Biochemist: The target is a cupin domain from Bacillota: MVVKLNNMEKQVRSELKGGKGDIHFLNCVSKDTIPNCRLLSYMTIPPEGSIGEHEHVEETECYVIKSGKGVVIDNGKKIDISAGDVVITGNGDVHSVINTENEDLEILAFIVLN

The starting antibody Fv, numbered sequentially along its heavy (H:) and light (L:) chains, is: VH: QVQLQESGPGLVKPSETLSLTCTVSGFSKRNGPRHWVRQAPGKGLEWLGVIRRGGKAHYNTPFTSRLTISVDTSKNQFSLKLSSVTAADTAVYYCARFVDDDGEHWGQGTLVTVSS VL: EIVLTQSPDFQSVTPKEKVTITCRASQSVYSALHWYQQKPDQSPKLLIKHASTLESGIPSRFSGSGSGTDFTLTINSLEAEDAATYYCQQRLQYPWTFGQGTKLEIK

Structure prediction before any mutation:
């Protein structure tokens, strides 16, 4: 199966998890397309945008940073991120992400059920 | 709408353990992080710590050896225990949830006095 | 630990005047800075989230600005009911911290 970019569902989430701004999603697959995966999406975080602090229980979220720079707050600790970095959060951990630059922060995000 | 209410003894003797419970009522789509904040009389606000629904807690540095925050999901409650209290722990104690989906919610606060 | 320093500590103000309160962070908190109002014997009340976003139900005379280390809360036309203590708070990283507070009184 190949999912073409122009067939992906577009979604805008405002103040996601209590963050700032509008987060733009391209949802790569519908729910239940990939076993044990409840999300596979491209996310675009605009300048000064953020996804608020949230936790993952019985699942693992992975962010692959495609382009841009920002910070992740990993269990209350600030860590710089840039293109090529991978952020892994699960096992009851919490994270938030902030775009610290004047360019979009682009992330491939997916969630695997434990 | 979510409502929070603190309960527990208003008077605690020095060297003993201060114990408070926050009861959460009302509908919420999400079990957000559960925080404790305190305010000594005439002083500013002090963040004590947080507990997640997964059970992981984080405490403000001065309290790491004395403070325990716990959750009872079956009763929709979370608790604070602060051991080895002194007069410096006299304060109004607030429970709070900082979740934008349902807005931000604070309890009314409860004064705990540490005195012989 | 991120220290937040407010200015002034205290201000006596005439109704209808513009009031400005500042908050300076010891290191960048980007936009993770929030403002609270607290009246005597009441819980803190959120006014401004993420430096500049007005919380639902808060009068439009309140506004916030700034990013990084320097932030401002503004009350454009002070009302008698605005007499209170105001706190800034950062939520960038643990421990979450508050400023020392700014008390506003009515002349």
């Amino acid at each position: 199966m190949v999912v073409k970019l122009n067939n992906m569902e577009k979604q805008v989430r405002s103040e996601l998890k209590g963050g700032k701004g509008d987060i733009h999603f391209l949802n790569c697959v519908s729910k239940d397309t990939i076993p044990n995966c409840r999300l596979l999406s491209y996310m675009t975080i605009p300048p000064e945008g953020s996804i608020g602090e949230h936790e993952h229980v019985e699942e693992t979220e992975c962010y692959v940073i495609k382009s841009g720079k920002g910070v992740v707050i990993d269990n209350g600790k600030k860590i710089d991120i840039s293109a090529g970095d991978v952020v892994i959060t699960g096992n009851g951990d919490v994270h938030s992400v902030i775009n610290t630059e004047n360019e979009d922060l682009e992330i491939l995000a997916f969630i695997v059920l434990n | 709408q979510v409502q929070l209410q603190e309960s527990g003894p208003g008077l605690v003797k020095p060297s003993e353990t201060l114990s408070l419970t926050c009861t959460v009522s009302g509908f919420s789509k999400r079990n957000g992080p559960r925080h404790w904040v305190r305010q000594a009389p005439g002083k500013g606000l002090e963040w004590l710590g947080v507990i997640r629904r997964g059970g992981k807690a984080h405490y403000n540095t001065p309290f790491t050896s004395r403070l325990t925050i716990s959750v009872d999901t079956s009763k929709n409650q979370f608790s604070l225990k602060l051991s080895s209290v002194t007069a410096a722990d006299t304060a109004v104690y607030y429970c709070a949830r900082f979740v934008d989906d349902d807005g931000e919610h604070w309890g009314q606060g409860t004064l705990v006095t540490v005195s012989s | 630990e991120i220290v937040l320093t407010q200015s002034p500590d205290f201000q006596s103000v005439t109704p209808k005047e513009k009031v400005t309160i500042t908050c300076r962070a010891s290191q960048s908190v980007y936009s993770a800075l929030h403002w609270y109002q607290q009246k005597p014997d009441q819980s803190p009340k959120l006014l401004i989230k993420h430096a500049s976003t007005l919380e639902s139900g808060i009068p439009s005379r309140f506004s916030g600005s700034g990013s990084g280390t320097d932030f401002t809360l503004t009350i454009n036309s002070l009302e008698a009911e605005d007499a209170a203590t105001y706190y800034c708070q950062q939520r960038l990283q643990y421990p979450w911290t508050f400023g020392q507070g700014t008390k506003l009184e009515i002349k």

Structural biologist: All structures and binding outcomes here are computed, not measured.

Biochemist: Does L:Y30->K leave binding intact?

Structural biologist: No, it impairs predicted binding. An aromatic ring in CDR-L1 becomes a flexible, positive side chain, but neither design docks reliably, so contacts can't tell us why.

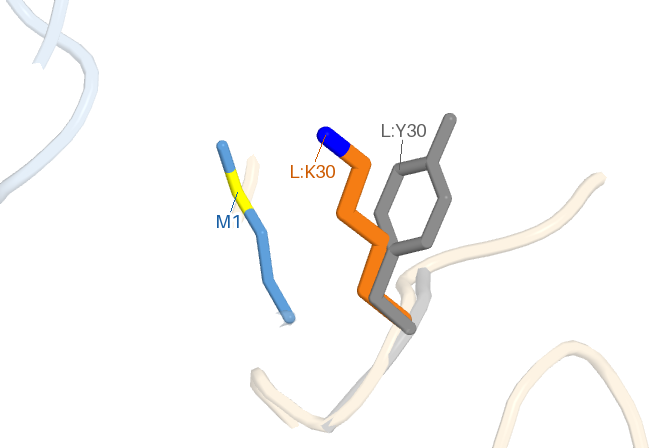
L:Y30->K near target M1, with the old binder laid onto the new pose, the old side chain gray, the new one orange and target residues blue. Only one of the repeated predictions is pictured each time, with dashes for its possible hydrogen bonds; the description keeps to bonds found in a majority of the models.

Biochemist: Is H:K56->S/L:L92->W an upgrade over the starting template?

Structural biologist: No, it's a predicted downgrade. CDR-H2 loses a charge and CDR-L3 gains bulk. Without a dependable pose, I can't blame either one.

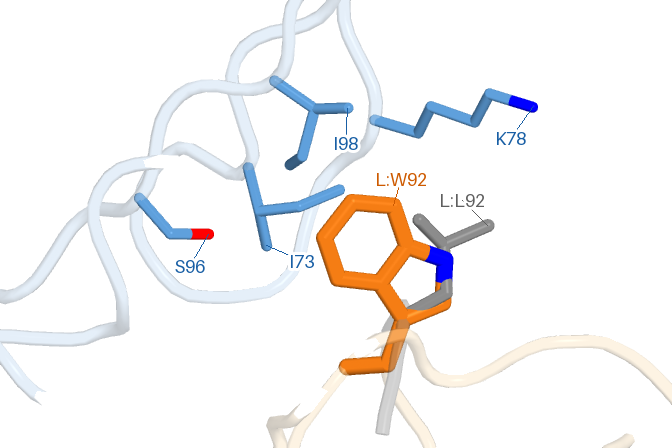
L:L92->W with target I73, K78, S96 and I98.

Biochemist: How would H:R52->K/L:Y30->F change the interaction?

Structural biologist: It is expected to weaken it. Both mutations are conservative, keeping the charge in CDR-H2 and the ring in CDR-L1, and the placement remains too uncertain to explain the loss.

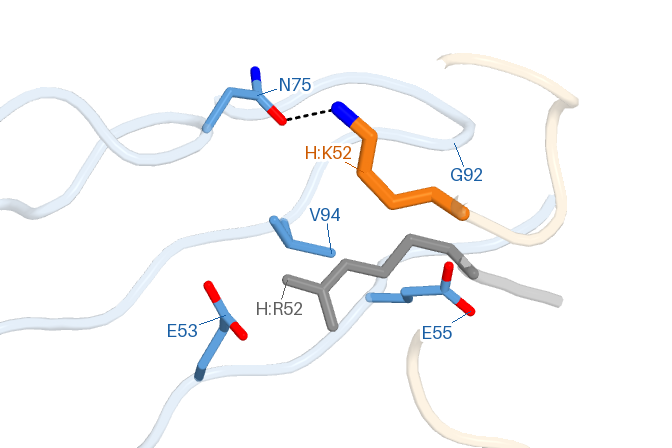
H:R52->K with target E53, E55, N75, G92 and V94.

Biochemist: In what direction, if any, would H:D101->E move binding?

Structural biologist: Upward, in the prediction, so this variant becomes the template. The antibody now has a defined pose. The CDR-H3 side chain is one methylene longer but makes no consistent target contact, so the contacts leave the gain unexplained.

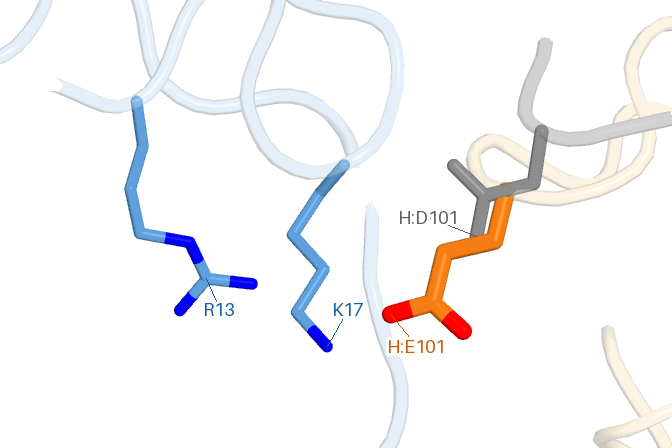
H:D101->E with target R13 and K17.

Biochemist: Does H:R30->W/H:D100->S/L:L92->E leave binding intact?

Structural biologist: No, predicted binding suffers badly, and the pose becomes uncertain. In the template, H:R30 in CDR-H1 sits near the like charge of target K17, H:D100 has no lasting contact, and L:L92 rests against target I73. Putting a carboxylate beside that isoleucine may outweigh any relief from repulsion, though the three effects can't be separated.

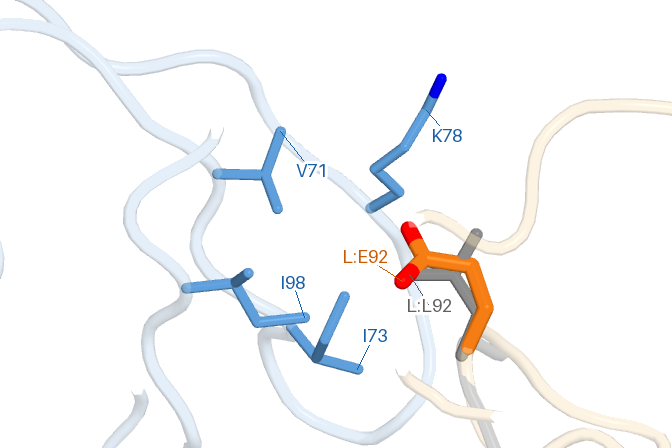
L:L92->E with target V71, I73, K78 and I98, the variant laid onto the earlier pose.

Biochemist: Is L:Y30->I/L:Y94->T an upgrade over the template?

Structural biologist: No, it's a computed downgrade, with no reliable placement. L:Y30 lies against target V71, K78 and T100 in the template. L:Y94, in CDR-L3, hydrogen-bonds to target E53, covers N75 and G76, and pairs backbones with G76. Shorter, beta-branched side chains may not span those surfaces.

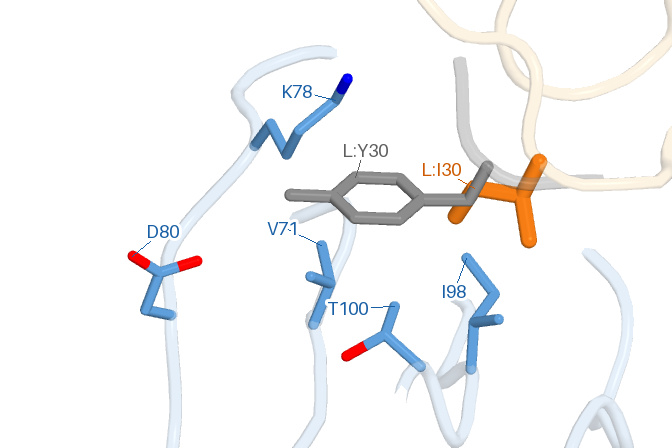
L:Y30->I with target V71, K78, D80, I98 and T100.

Biochemist: How would H:P33->H/L:Y30->W change the interaction?

Structural biologist: It would weaken it sharply, by prediction. H:P33 in CDR-H1 only grazes target E53, while L:Y30 already fits against the patch around target V71. Larger rings might crowd the interface, or losing proline might loosen its loop, but the variant has no trustworthy pose to check.

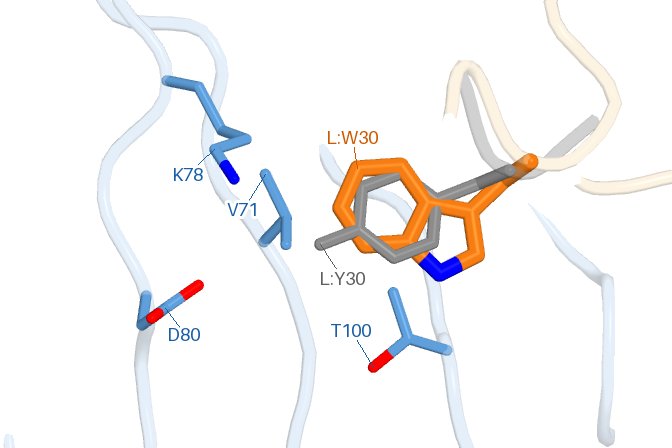
L:Y30->W with target V71, K78, D80 and T100.

Biochemist: Which way, if any, would H:H58->N/L:Q93->E move binding?

Structural biologist: Far upward in the model, making this the new template. Before and after, H:58 in CDR-H2 just brushes target N75, and L:93 in CDR-L3 brushes target G76 and K78. Elsewhere, H:R34 gains a salt bridge to target E55, H:P33 meets target V94, and L:L92 meets target K78, while H:G54 and L:H50 lose hydrogen bonds. Glutamate may suit the nearby lysine, but such faint direct contacts don't explain so large a gain.

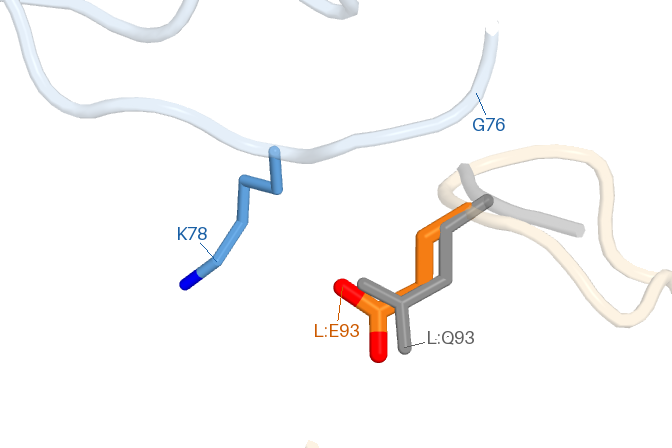
L:Q93->E with target G76 and K78.

Biochemist: Does H:R34->I/L:Y30->L/L:Y94->N preserve binding?

Structural biologist: No, it severely impairs modelled binding, and no clear pose remains. Isoleucine can't form H:R34's salt bridge to target E55. The tyrosines that rest on target T100 and on N75 and G76 also go, so the damage may be cumulative.

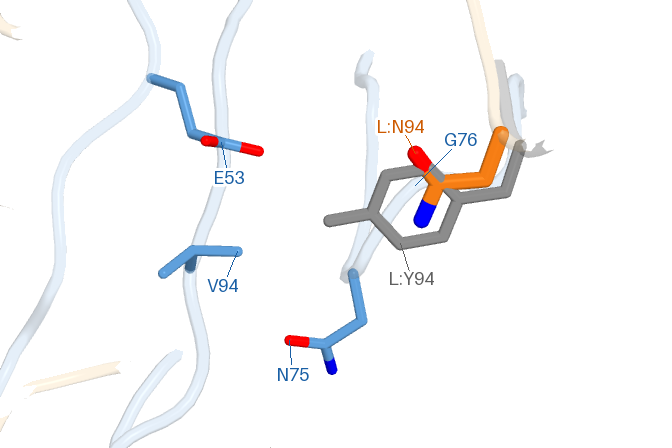
L:Y94->N with target E53, N75, G76 and V94.

Biochemist: Is H:D100->H/H:E101->S/L:S52->I an upgrade?

Structural biologist: No, a downgrade is predicted. H:100 keeps its contact with target G18 but loses K17, and H:101 no longer skims that lysine. In CDR-L2, L:I52 sits more snugly against target K20 than serine does. Removing two negative charges beside target K17 plausibly costs more than that packing returns.

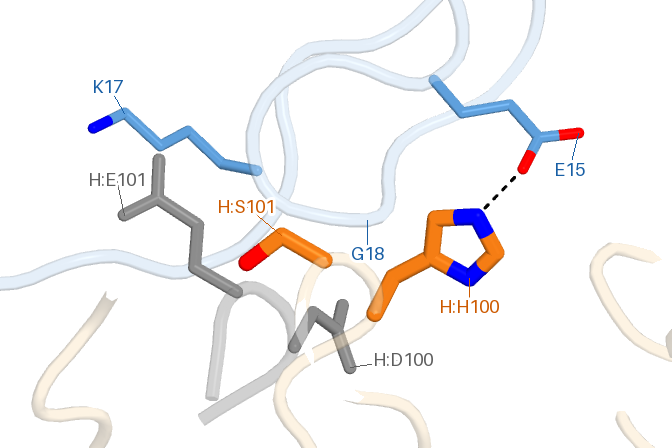
H:D100->H/H:E101->S with target E15, K17 and G18.

Biochemist: How would H:R52->Y/H:G54->N/H:V99->L change the interaction?

Structural biologist: It is predicted to strengthen it, and this becomes the template. H:Y52 gives up arginine's salt bridge to target D93, still lies against N75 and V94, and hydrogen-bonds to the N75 backbone. The other two positions acquire steady contacts: H:N54 hydrogen-bonds to target D93 and the N91 backbone and touches G92, while H:L99 reaches target E53 and H54. H:D100 also pairs backbones with target E53, although H:R34 loses its salt bridge. Longer side chains seem to fill unused space, but no single mutation can take the credit.

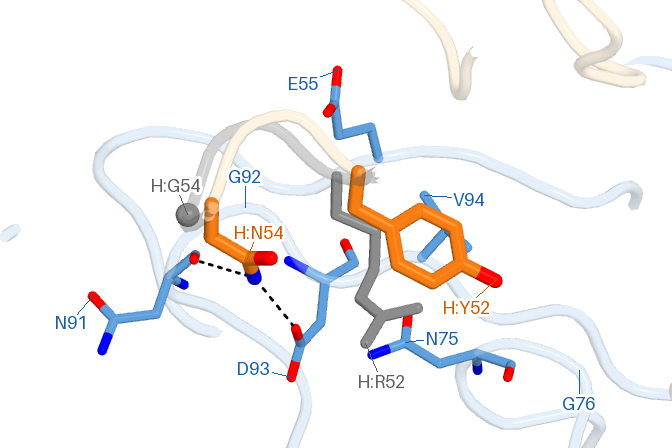
H:R52->Y/H:G54->N with target N75, N91, G92, D93 and V94.

Biochemist: In what direction, if any, would H:P33->L/L:Y94->D move binding?

Structural biologist: Predicted binding stays about level, so the template stands. H:L33 adds target E53 and E55 to proline's contact with V94, while CDR-H3 loses some packing. L:D94 stops covering target N75 but keeps the backbone hydrogen bond to G76, which suggests the ring is dispensable here.

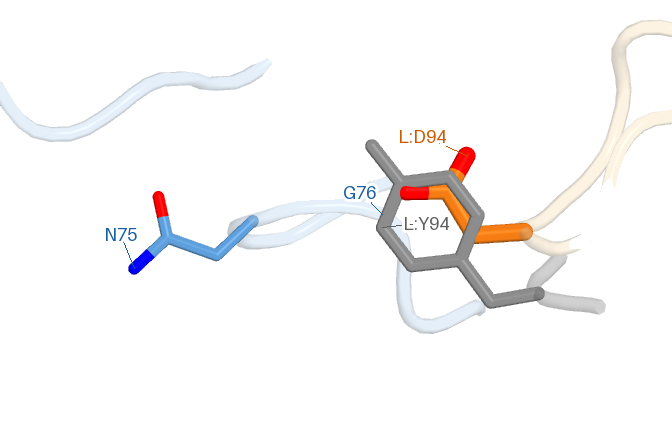
L:Y94->D with target N75 and G76.

Biochemist: Does H:L99->H/L:T53->N leave binding intact?

Structural biologist: No, computed binding falls. Histidine keeps leucine's contact with target E53 but loses H54, and neighbouring H:D100 loses its backbone pairing with target E53. L:53 in CDR-L2 merely stops grazing target E15 and stays near K20. A poorer CDR-H3 fit seems the likelier cause.

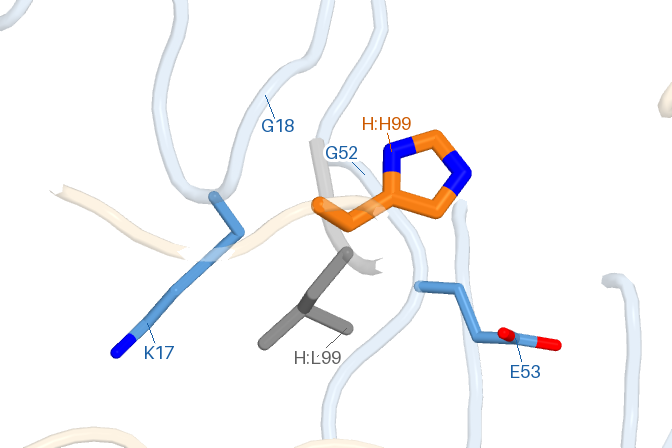
H:L99->H with target K17, G18, G52 and E53, the old binder laid onto the new pose.

Biochemist: Is H:D100->G/L:Y94->D an upgrade over the template?

Structural biologist: No, it's modelled as a sideways move and isn't kept. Glycine gives up aspartate's packing against target G18, G52 and E53, yet still pairs backbones with E53. L:D94 again loses target N75 and holds G76. New contacts, including a salt bridge from L:K49 to target E15, may offset the losses.

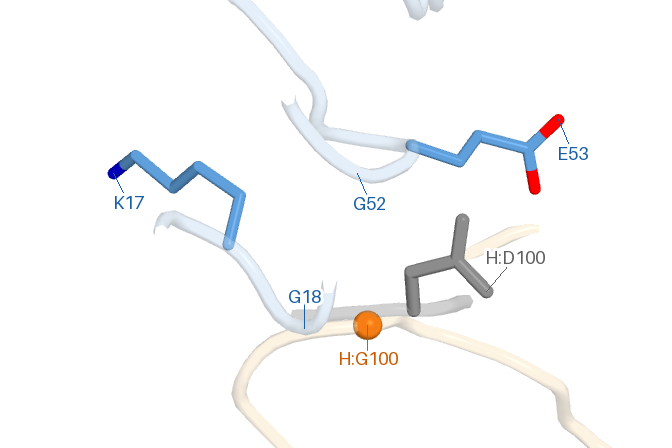
H:D100->G with target K17, G18, G52 and E53.

Biochemist: How would L:S31->F change the interaction?

Structural biologist: It likely wouldn't, according to the prediction, and the template stays. The CDR-L1 serine hardly reaches target K20, E48 and I98, whereas phenylalanine presses against all three, plus G49 and S50. Heavy-chain contacts shift too, with H:Y52 losing its hydrogen bond to target N75, so local gains may be cancelled elsewhere.

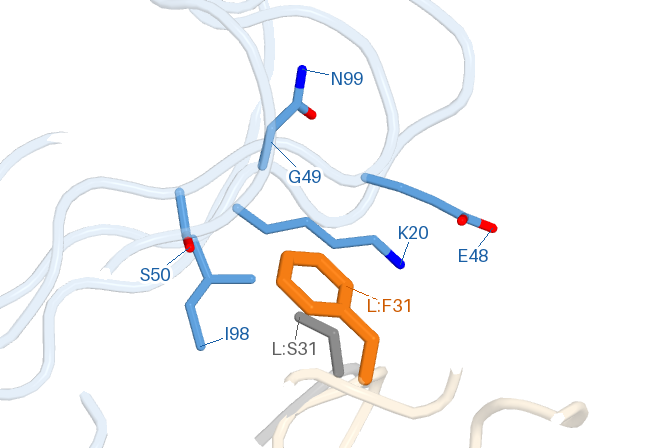
L:S31->F with target K20, E48, G49, S50 and I98.

Biochemist: Which way, if any, would H:P33->L/L:A32->Y move binding?

Structural biologist: Downward, in the model. H:L33 again spreads across target E53, E55 and V94. In CDR-L1, alanine only skims target I98, while tyrosine lies against it and hydrogen-bonds to S50. However, H:L99 loses its packing and H:Y52 its hydrogen bond. Since H:P33->L is tolerated in another pairing, the bulky tyrosine may be shifting the heavy chain's fit.

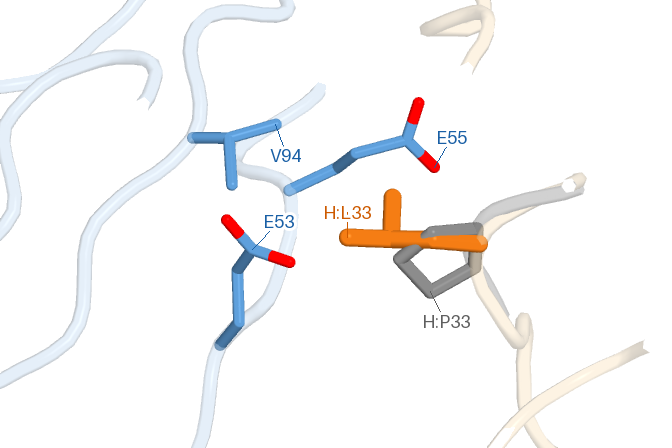
H:P33->L with target E53, E55 and V94, the old binder laid onto the new pose.

Biochemist: Which design comes out best?

Structural biologist: The one carrying H:R52->Y/H:G54->N/H:H58->N/H:V99->L/H:D101->E/L:Q93->E. It has a confidently modelled interface and is predicted to bind far better than the start: VH: QVQLQESGPGLVKPSETLSLTCTVSGFSKRNGPRHWVRQAPGKGLEWLGVIYRNGKANYNTPFTSRLTISVDTSKNQFSLKLSSVTAADTAVYYCARFLDEDGEHWGQGTLVTVSS VL: EIVLTQSPDFQSVTPKEKVTITCRASQSVYSALHWYQQKPDQSPKLLIKHASTLESGIPSRFSGSGSGTDFTLTINSLEAEDAATYYCQQRLEYPWTFGQGTKLEIK

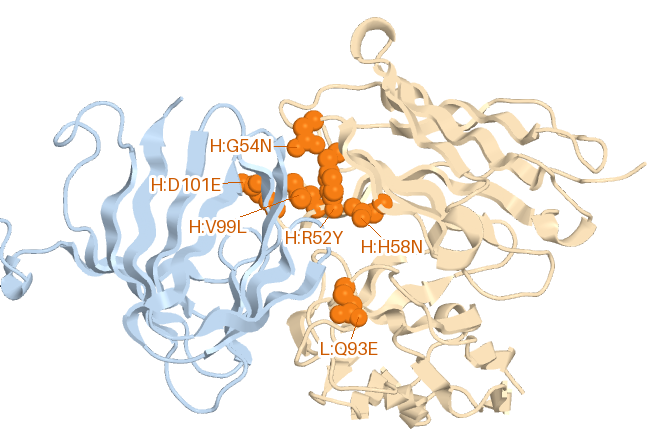
The final complex, with the target pale blue, the binder pale orange and side chains that differ from the start as orange spheres.

Biochemist: What does this target want from a binder?

Structural biologist: The predictions favor a CDR-H2 that combines packing with polar contacts: aromatic H:Y52 against target N75 and V94, the amide of H:N54 bonding to target N91 and D93, and positive H:R53 and H:K56 opposite target E55 and D93. In CDR-H3 they favor hydrophobic H:L99 against target E53 and H54, backbone pairing from H:100 to target E53, and acidic H:E101, which in this design forms a salt bridge with target K17.

On the light chain, they favor L:Y30 against target V71 and T100, nonpolar L:L92 against target I73, and polar L:H50 and L:S52 along the target's G18 to K20 loop. L:94 pairs backbones with target G76, as either tyrosine or aspartate. Keep H:N58 and L:E93 together, despite their slight contacts.

The predictions argue against replacing L:Y30, since every variant that does so fares worse, though only lysine appears alone. With similar caution about combined mutations, avoid removing both acids near target K17, putting charge or bulk at L:92, or placing a large ring at L:32. Extra contacts at one position don't guarantee better predicted binding, because the rest of the interface can shift with them.